# Fitting a nanobody to Stage II sporulation protein AA

How can a binder cover an oily patch that is surrounded by positive charge? That is the problem posed by this site on Stage II sporulation protein AA, the anti-sigma F factor antagonist from Lishizhenia. The target's Leu66, Phe69, Leu97 and Ile100 offer nonpolar surface, while its Lys67, Arg73 and Lys96 are costly to bury without polar partners.

The target sequence, possibly one domain of the protein: MNIIHKIETASKGVLILFLQGRMLSNENFEELLGAIDKGMDEGNNNFIIDLQELTHLNSSGLNTLLKCFTKLRSAGGELVLTQVNSHIENIFEISKLKSIFNICASTREALNFLNAQEA

The starting nanobody: QVQLVESGGGLVQAGGSLRLSCAASGRFTGPKYMGWFRQAPGKERDIVAAIPWPDGSTYYADSVKGRFTISRDNAKNTVYLQMNSLKPEDTAVYYCNADYKEPGSEREHISWGQGTQVTVSS

Computed backbone of the complex, before any changes:
Amino acid sequence: MNIIHKIETASKGVLILFLQGRMLSNENFEELLGAIDKGMDEGNNNFIIDLQELTHLNSSGLNTLLKCFTKLRSAGGELVLTQVNSHIENIFEISKLKSIFNICASTREALNFLNAQEA
Amino acid sequence: QVQLVESGGGLVQAGGSLRLSCAASGRFTGPKYMGWFRQAPGKERDIVAAIPWPDGSTYYADSVKGRFTISRDNAKNTVYLQMNSLKPEDTAVYYCNADYKEPGSEREHISWGQGTQVTVSS
């Protein structure tokens, strides 16, 4: 089952990936990494990942988010997570990664954050 | 502008230890976190360990848990990575990374150091 149900261009150089369901399998992890790679190849340096519909995330899925974060930052871009529900937020808290990720409450806030970083 | 300077890399035999330092200089309100990343030849840069600023639990990659310890000196804006029981697969360029705010602004700067080579021989 695909975990990315929608991809949108939010502004020039910024893609939004909307995740859904259960990010638990290697196929899910490869789907996300592949979408990041493809978007970067198309000239996008900044990504927003919307987690509103994501219900399950295991340790390998969390590591995959961290790989996306590292890859984008190494390339001079940013990853922002948004719409983090209480279940996923608890996973970030337990794993000690909440303060490392850039987390915004909404897509608008995420775009404002990304625009502030471009100067 | 913030500059990050790594030091402490070198050549060491397997089972040995090294301590890396990363000192931050410049004007800023303080980092969101400081951390260590590494890049082996032909591989992507990966996170090793990170420590949030001012408070928070440390993060370690699974491959280094129990062997590496990250620590900080708040007064010096410096982070350390104590690397024990080193293995050949730890061979990489180690980069310091930090996320800072400019004084009087919500703008965050992402800074990377120049890197320091760690080579672990078998």
């Amino acid at each position: 089952m695909n975990i990315i149900h929608k991809i949108e261009t939010a502004s020039k150089g910024v893609l939004i990936l909307f995740l859904q369901g259960r990010m638990l399998s290697n196929e899910n992890f490869e789907e996300l990494l592949g979408a990041i790679d493809k978007g970067m190849d198309e000239g996008n340096n900044n990504f927003i990942i919307d987690l509103q519909e994501l219900t399950h995330l295991n340790s390998s899925g969390l590591n995959t988010l961290l790989k996306c974060f590292t890859k984008l930052r190494s390339a001079g871009g940013e990853l922002v997570l948004t719409q983090v529900n209480s279940h996923i937020e608890n996973i970030f808290e337990i794993s000690k990664l909440k303060s490392i990720f850039n987390i915004c409450a909404s897509t608008r806030e995420a775009l404002n954050f990304l625009n502030a970083q471009e100067a | 502008q913030v500059q990050l300077v790594e030091s402490g890399g070198g050549l060491v035999q397997a089972g040995g230890s090294l301590r890396l330092s990363c000192a931050a200089s410049g004007r800023f309100t303080g980092p969101k976190y400081m951390g260590w990343f590494r890049q082996a030849p032909g591989k992507e840069r990966d996170i090793v360990a990170a420590i949030p600023w001012p408070d928070g639990s440390t993060y370690y990659a699974d491959s280094v848990k129990g062997r590496f310890t990250i620590s900080r000196d708040n007064a010096k804006n410096t982070v350390y990575l104590q690397m024990n029981s080193l293995k050949p697969e730890d061979t990489a360029v180690y980069y310091c990374n930090a996320d800072y705010k400019e004084p009087g602004s919500e703008r965050e700067h992402i800074s990377w150091g120049q890197g320091t080579q760690v080579t672990v021989s078998s």

All structures and binding effects here are computed, and none is measured. Numbering runs sequentially along each chain, without an antibody scheme. Every substitution is in the binder, and each design is compared with the baseline, the best design so far.

## 1. Positions 107, 108 and 110

What is the expected effect of arginine 107 to phenylalanine, glutamate 108 to aspartate and isoleucine 110 to leucine?

Prediction: Diminished binding. In the baseline's CDR3 loop, Arg107 hydrogen-bonds to the backbone of target Gln117 and Ala119, Glu108 meets target Phe113 and Gln117, and Ile110 rests against target Arg73 and Glu78. The variant cannot be placed reliably. Phenylalanine cannot donate arginine's hydrogen bonds, which may contribute.

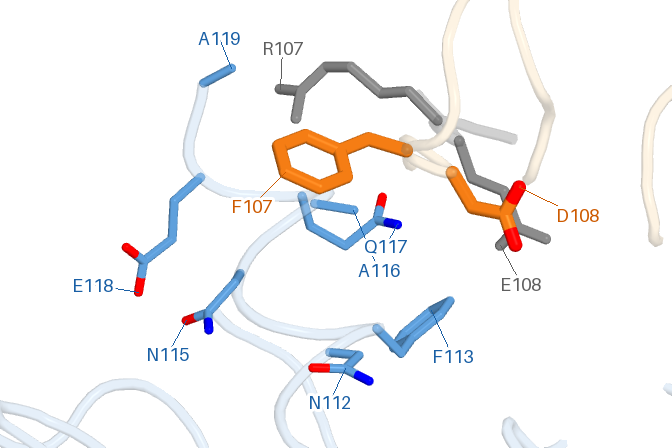
Arginine 107 to phenylalanine and glutamate 108 to aspartate near target Phe113, Gln117 and Ala119, with old side chains gray, new ones orange and target residues blue. Dashes in these pictures mark polar contacts in a single prediction; the description keeps to bonds found in a majority of the models.

## 2. Positions 52 and 110

Is proline 52 to isoleucine with isoleucine 110 to valine an improvement or a regression?

Prediction: An improvement. In CDR2, Ile52 keeps proline's contact with target Ser99 and also reaches target Ile100, which binder Ala50 and Tyr59 no longer press against. The smaller Val110 gives up target Glu78 but stays on target Arg73, against which binder Asp99 now also lies. Pairing two isoleucines plausibly buries nonpolar surface well, though either substitution could be responsible. Both carry forward.

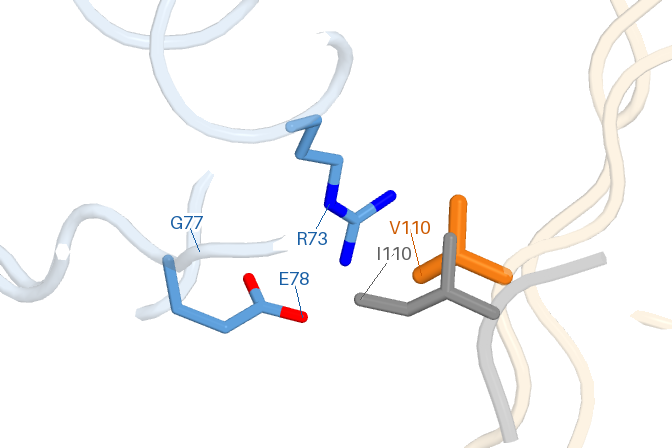
Isoleucine 110 to valine beside target Arg73, Gly77 and Glu78.

## 3. Positions 32, 99 and 110

With lysine 32 to proline, aspartate 99 to serine and valine 110 to isoleucine, would binding suffer?

Prediction: Yes, severely. In the baseline, CDR1's Lys32 hydrogen-bonds to target Asn102, while CDR3's Asp99 forms a salt bridge with target Arg73 and Val110 leans on that same arginine. No dependable complex emerges for the variant. Serine cannot balance the arginine's charge, and proline may distort CDR1.

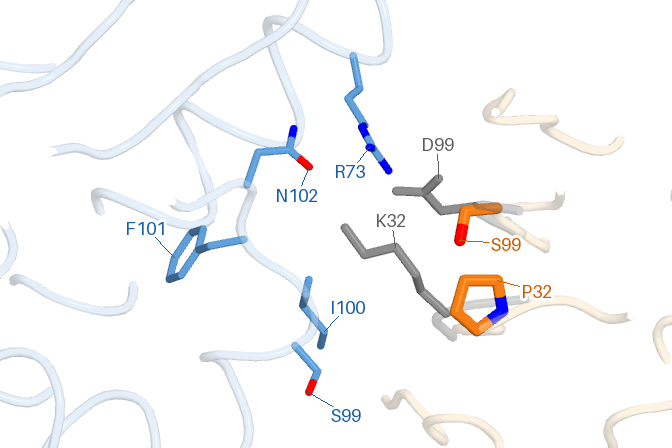
Lysine 32 to proline and aspartate 99 to serine near target Arg73 and Asn102.

## 4. Positions 52, 59 and 99

Does combining isoleucine 52 to leucine, tyrosine 59 to isoleucine and aspartate 99 to glycine improve binding?

Prediction: No, it makes binding much worse, and the binder's position becomes uncertain. Glycine removes the partner for target Arg73. In CDR2, isoleucine lacks the broad ring that Tyr59 lays across target Leu66 and Leu97, and leucine alters the shape facing target Ile100. Any of these could matter.

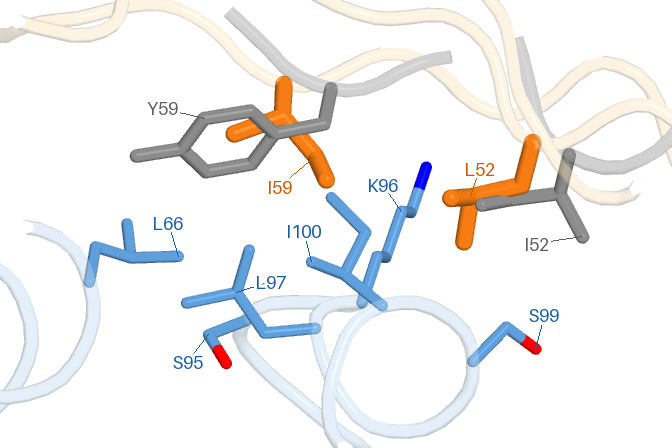
Tyrosine 59 to isoleucine and isoleucine 52 to leucine near target Leu66, Leu97 and Ile100.

## 5. Positions 33, 59 and 110

Do tyrosine 33 to glutamine, tyrosine 59 to threonine and valine 110 to glutamine leave binding unchanged?

Prediction: No, binding falls sharply. The baseline's Tyr33, in CDR1, covers target Ile100 and hydrogen-bonds to target Arg73. Its Tyr59 covers the two target leucines, and Val110 adjoins Arg73. The variant finds no convincing fit, perhaps because polar replacements shield this oily surface poorly.

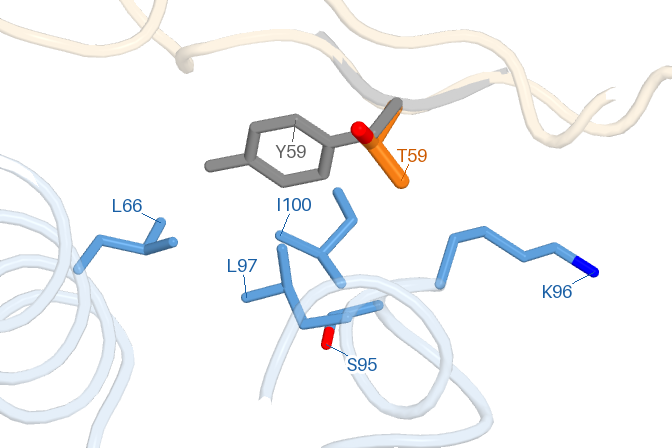
Tyrosine 59 to threonine near target Leu66 and Leu97.

## 6. Positions 32 and 58

Is lysine 32 to asparagine with threonine 58 to alanine expected to enhance or reduce affinity?

Prediction: To reduce it greatly. The baseline's Lys32 bonds to target Asn102, while Thr58 in CDR2 only grazes target Lys96. The variant has no trustworthy placement, and these modest contacts do not readily explain so large a loss.

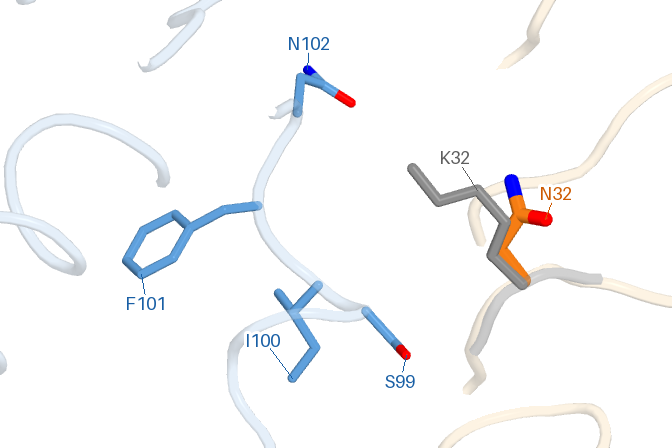
Lysine 32 to asparagine near target Phe101 and Asn102.

## 7. Positions 33, 57 and 58

In brief, what should tyrosine 33 to arginine, serine 57 to glycine and threonine 58 to valine do?

Prediction: Greatly diminish binding, leaving the complex unresolved. Arginine puts a positive charge where Tyr33 meets target Ile100 and Arg73, so repulsion is plausible. Glycine also removes the CDR2 side chain that rests on target Lys96, which neighboring Thr58 only brushes.

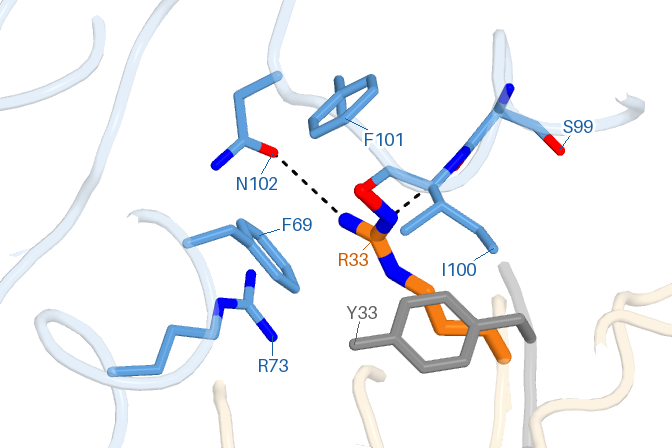
Tyrosine 33 to arginine near target Phe69, Arg73 and Ile100.

## 8. Positions 50 and 99

Does alanine 50 to arginine with aspartate 99 to glutamate mark an advance or a setback?

Prediction: A large setback, with no settled binding geometry. CDR2's Ala50 sits just within reach of target Ile100, where a long, charged side chain may not fit. Glutamate keeps the charge of Asp99, but its extra carbon could misalign the salt bridge to target Arg73.

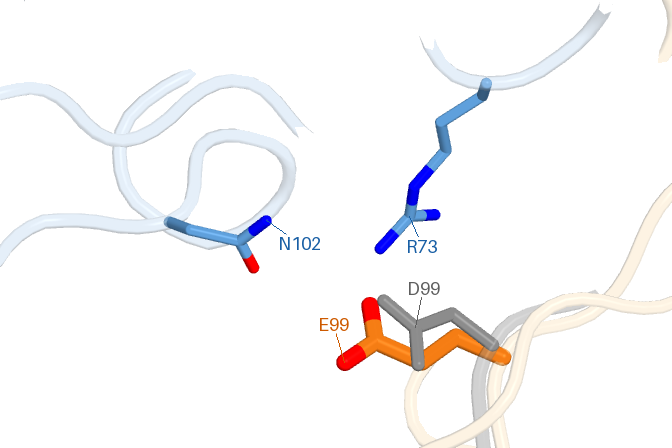
Aspartate 99 to glutamate near target Arg73 and Asn102.

## 9. Positions 32, 100 and 106

Would lysine 32 to asparagine, tyrosine 100 to alanine and glutamate 106 to lysine harm binding?

Prediction: No, binding improves greatly, and all three carry forward. Asn32 gives up the bond to target Asn102 and skims target Arg73. In CDR3, position 100 has no lasting target contact before or after, and Lys106 brushes target Ala116 as well as the Gln117 that glutamate grazed.

These light contacts explain little, but the whole binder shifts. Its Ile47 now meets target Asn63, Tyr59 reaches target Ser95, and Asp62 hydrogen-bonds to target Ser59. It loses the contacts of Ile52 with target Ser99 and of Glu108 with target Gln117. The gain may come from this reseating. Asn32 also appears in design 6, so it is no guarantee by itself.

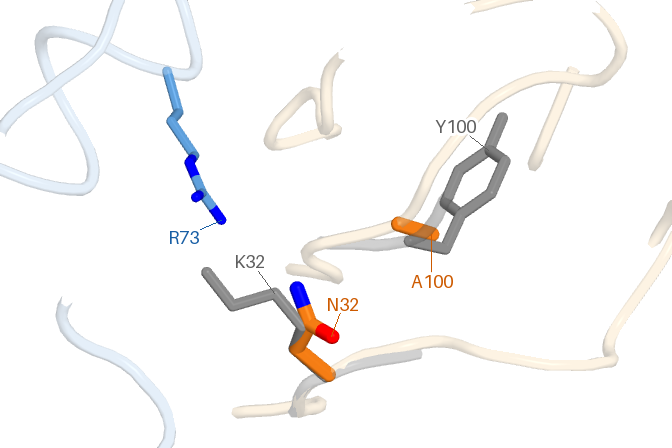
Lysine 32 to asparagine and tyrosine 100 to alanine, shown with target Arg73.

## 10. Positions 57, 107 and 108

Is binding improved by serine 57 to proline, arginine 107 to aspartate and glutamate 108 to leucine?

Prediction: No, it is far weaker, and the variant cannot be positioned with confidence. In the shifted baseline, Arg107 bonds to the backbone of target Gly76, and Glu108 forms a salt bridge with target Arg73, although it lies close to the like charge of target Glu78. Neither replacement can reproduce those bonds. Proline may also strain CDR2 beside target Lys96.

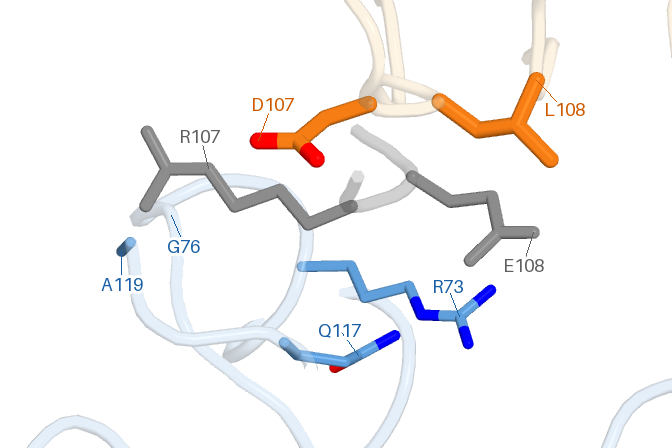
Arginine 107 to aspartate and glutamate 108 to leucine near target Arg73 and Gly76.

## 11. Positions 59 and 107

Does binding stay the same with tyrosine 59 to arginine and arginine 107 to leucine?

Prediction: No, it drops steeply. Like tyrosine, Arg59 meets target Asn63 and Leu97. It trades target Ser95 for Leu62 and adds hydrogen bonds to target Ser59, while binder Asn32 and Tyr33 gain contacts too.

However, binder Asp62 loses its own bond to Ser59, Leu107 lets go of target Gly76, and binder His109 leaves target Arg73 and Ser74. The new bonds apparently fail to repay these losses and the cost of drawing a charge out of water.

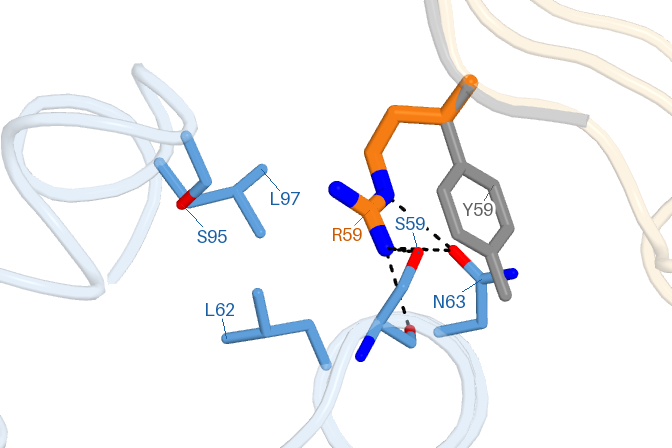
Tyrosine 59 to arginine among target Ser59, Leu62, Asn63 and Leu97.

## 12. Positions 32, 106 and 109

Should asparagine 32 to aspartate, lysine 106 to serine and histidine 109 to glutamine raise or lower affinity?

Prediction: Lower it substantially. The baseline's Asn32 and Lys106 touch the target only lightly, while CDR3's His109 bonds to the backbone of target Arg73 and rests on target Ser74. With no credible pose for the variant, the cause stays unclear. Offering Arg73 another acid is evidently not enough in this combination.

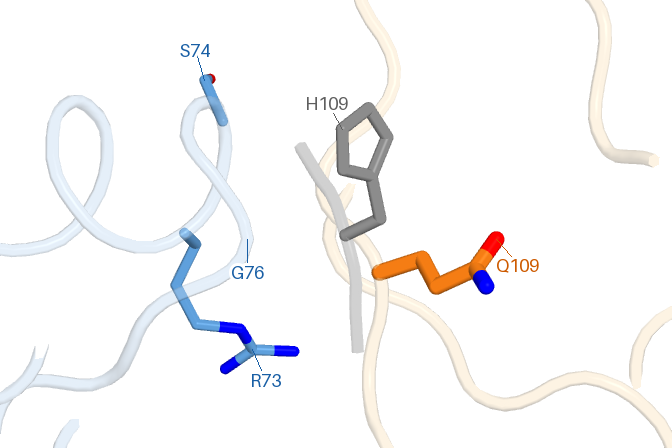
Histidine 109 to glutamine beside target Arg73, Ser74 and Gly76.

## 13. Positions 33, 52 and 57

What effect is expected from tyrosine 33 to leucine, isoleucine 52 to proline and serine 57 to histidine?

Prediction: Greatly diminished binding. The binder shifts, and positions 33 and 52 both leave target Ile100, with Leu33 moving to target Leu66 and Pro52 to target Leu97. His57 trades target Lys96 for a backbone bond with Ser95. Binder Ile47 and Tyr59 find new neighbors but lose their links to target Asn63, and binder Asp62 loses target Ser59. Uncovering Ile100 and breaking these links probably outweighs the gains.

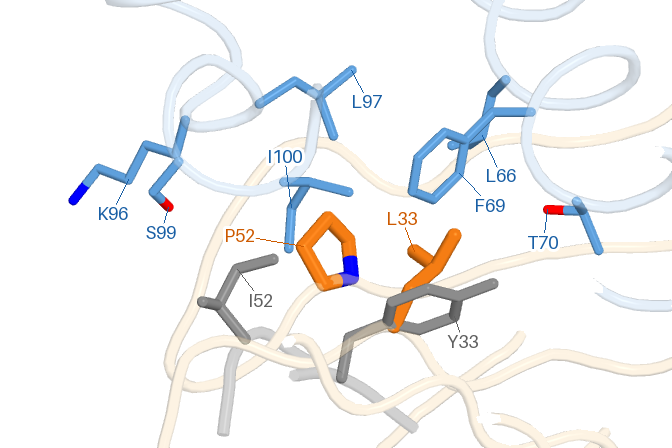
Tyrosine 33 to leucine and isoleucine 52 to proline near target Leu66, Leu97 and Ile100.

## 14. Positions 52 and 57

Is isoleucine 52 to arginine with serine 57 to arginine better or worse than the baseline?

Prediction: Far worse, with no clear docking arrangement. One arginine replaces the nonpolar partner of target Ile100, and the other replaces the small residue beside target Lys96. Crowding and repulsion from that lysine are both plausible.

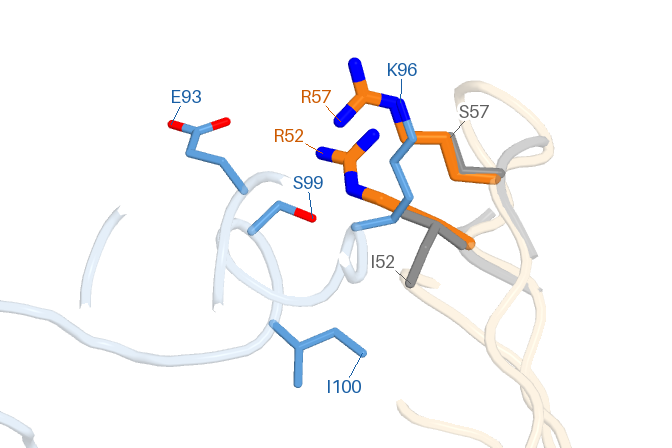
Isoleucine 52 to arginine and serine 57 to arginine near target Lys96 and Ile100.

## 15. Positions 52 and 110

Would binding suffer from isoleucine 52 to lysine and valine 110 to aspartate?

Prediction: Yes, badly, and the variant has no reliable placement. The baseline's Ile52 covers target Ile100, while Val110 nestles against target Thr70 and Arg73 and bonds backbone to backbone with the latter. Both spots probably favor hydrocarbon over charge, even with an arginine so close to position 110.

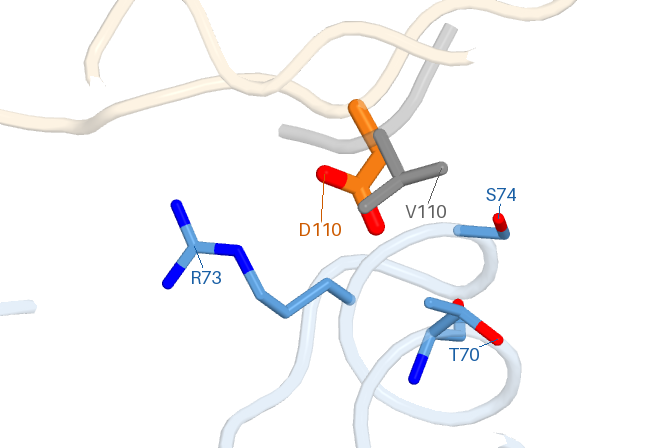
Valine 110 to aspartate beside target Thr70, Arg73 and Ser74.

## 16. Positions 33, 58 and 110

Do tyrosine 33 to phenylalanine, threonine 58 to alanine and valine 110 to isoleucine strengthen binding?

Prediction: No, they weaken it. Phe33 keeps target Ile100 and adds Phe69, while Ala58 loses faint contacts with target Ser95 and Lys96. Ile110 still meets target Thr70 and Arg73 but loses the backbone bond. Binder Glu108 and His109 also lose contacts with Arg73, and binder Asp99 leaves Phe69. Isoleucine's extra carbon may be nudging CDR3 away.

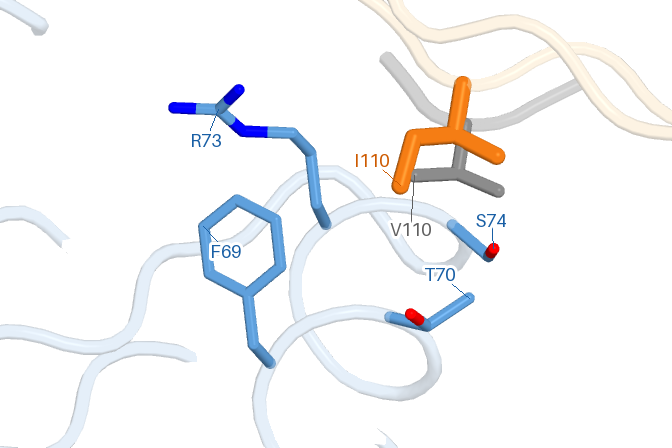
Valine 110 to isoleucine near target Phe69, Thr70 and Arg73.

## 17. Positions 33, 108 and 109

Is binding unchanged by tyrosine 33 to phenylalanine, glutamate 108 to tyrosine and histidine 109 to arginine?

Prediction: No, it goes up, and all three are kept. Phe33 extends from target Ile100 to Phe69 and Thr70, while binder Asp99 again leaves Phe69. Tyr108 stays against target Arg73, giving up a salt bridge but also removing the negative charge near target Glu78. Arg109 loses histidine's backbone bond and only skims target Arg73 through Gly76.

Better nonpolar coverage and less repulsion could explain the gain. Phe33 also appears in design 16, so it cannot take the credit alone.

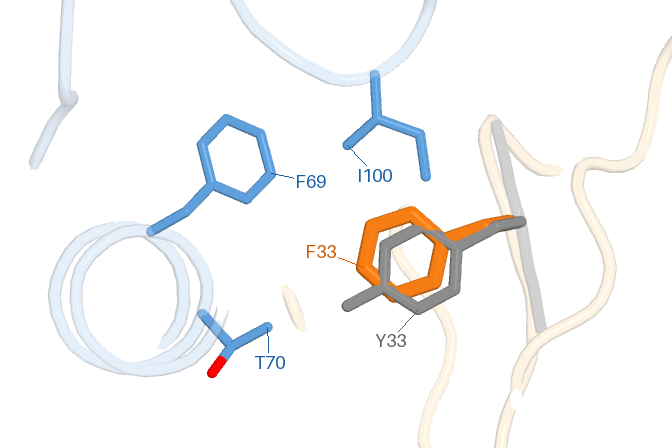
Tyrosine 33 to phenylalanine against target Phe69, Thr70 and Ile100.

## What does this target want from a binder?

Design 17, which builds on designs 2 and 9, is the best overall. It is predicted to bind far better than the starting nanobody, with a confidently modelled interface.

Its sequence: QVQLVESGGGLVQAGGSLRLSCAASGRFTGPNFMGWFRQAPGKERDIVAAIIWPDGSTYYADSVKGRFTISRDNAKNTVYLQMNSLKPEDTAVYYCNADAKEPGSKRYRVSWGQGTQVTVSS

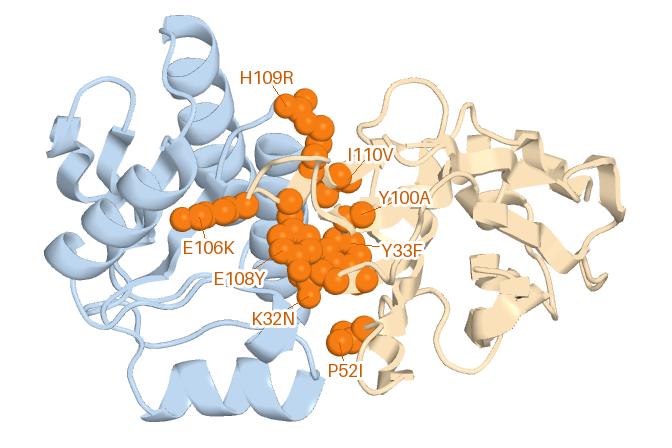
The final complex, with the target pale blue, the binder pale orange and side chains that differ from the start as orange spheres.

The predictions favor nonpolar cover for the oily patch: binder Phe33 over target Phe69, Thr70 and Ile100, branched Ile52 on Ile100, and the Tyr59 ring across target Leu62 and Leu97, with a hydrogen bond to target Asn63. Framework Phe37 and Ile47 extend that cover to target Thr70 and Leu66.

Around target Arg73, they favor the short acid Asp99, the Tyr108 ring and a compact Val110 that permits a backbone bond. Polar contacts secure the edges: binder Arg107 with target Gly76, Asp46 with target Lys67, Asp62 with target Ser59, and Trp112 with target Ser74. A small serine at binder position 57 appears to suit target Lys96.

The predictions disfavor designs that put charge at binder positions 33, 50, 52 or 110, remove the rings at 33 or 59, or replace Asp99 or Arg107. Because every substitution comes with others, these preferences are inferences from combinations.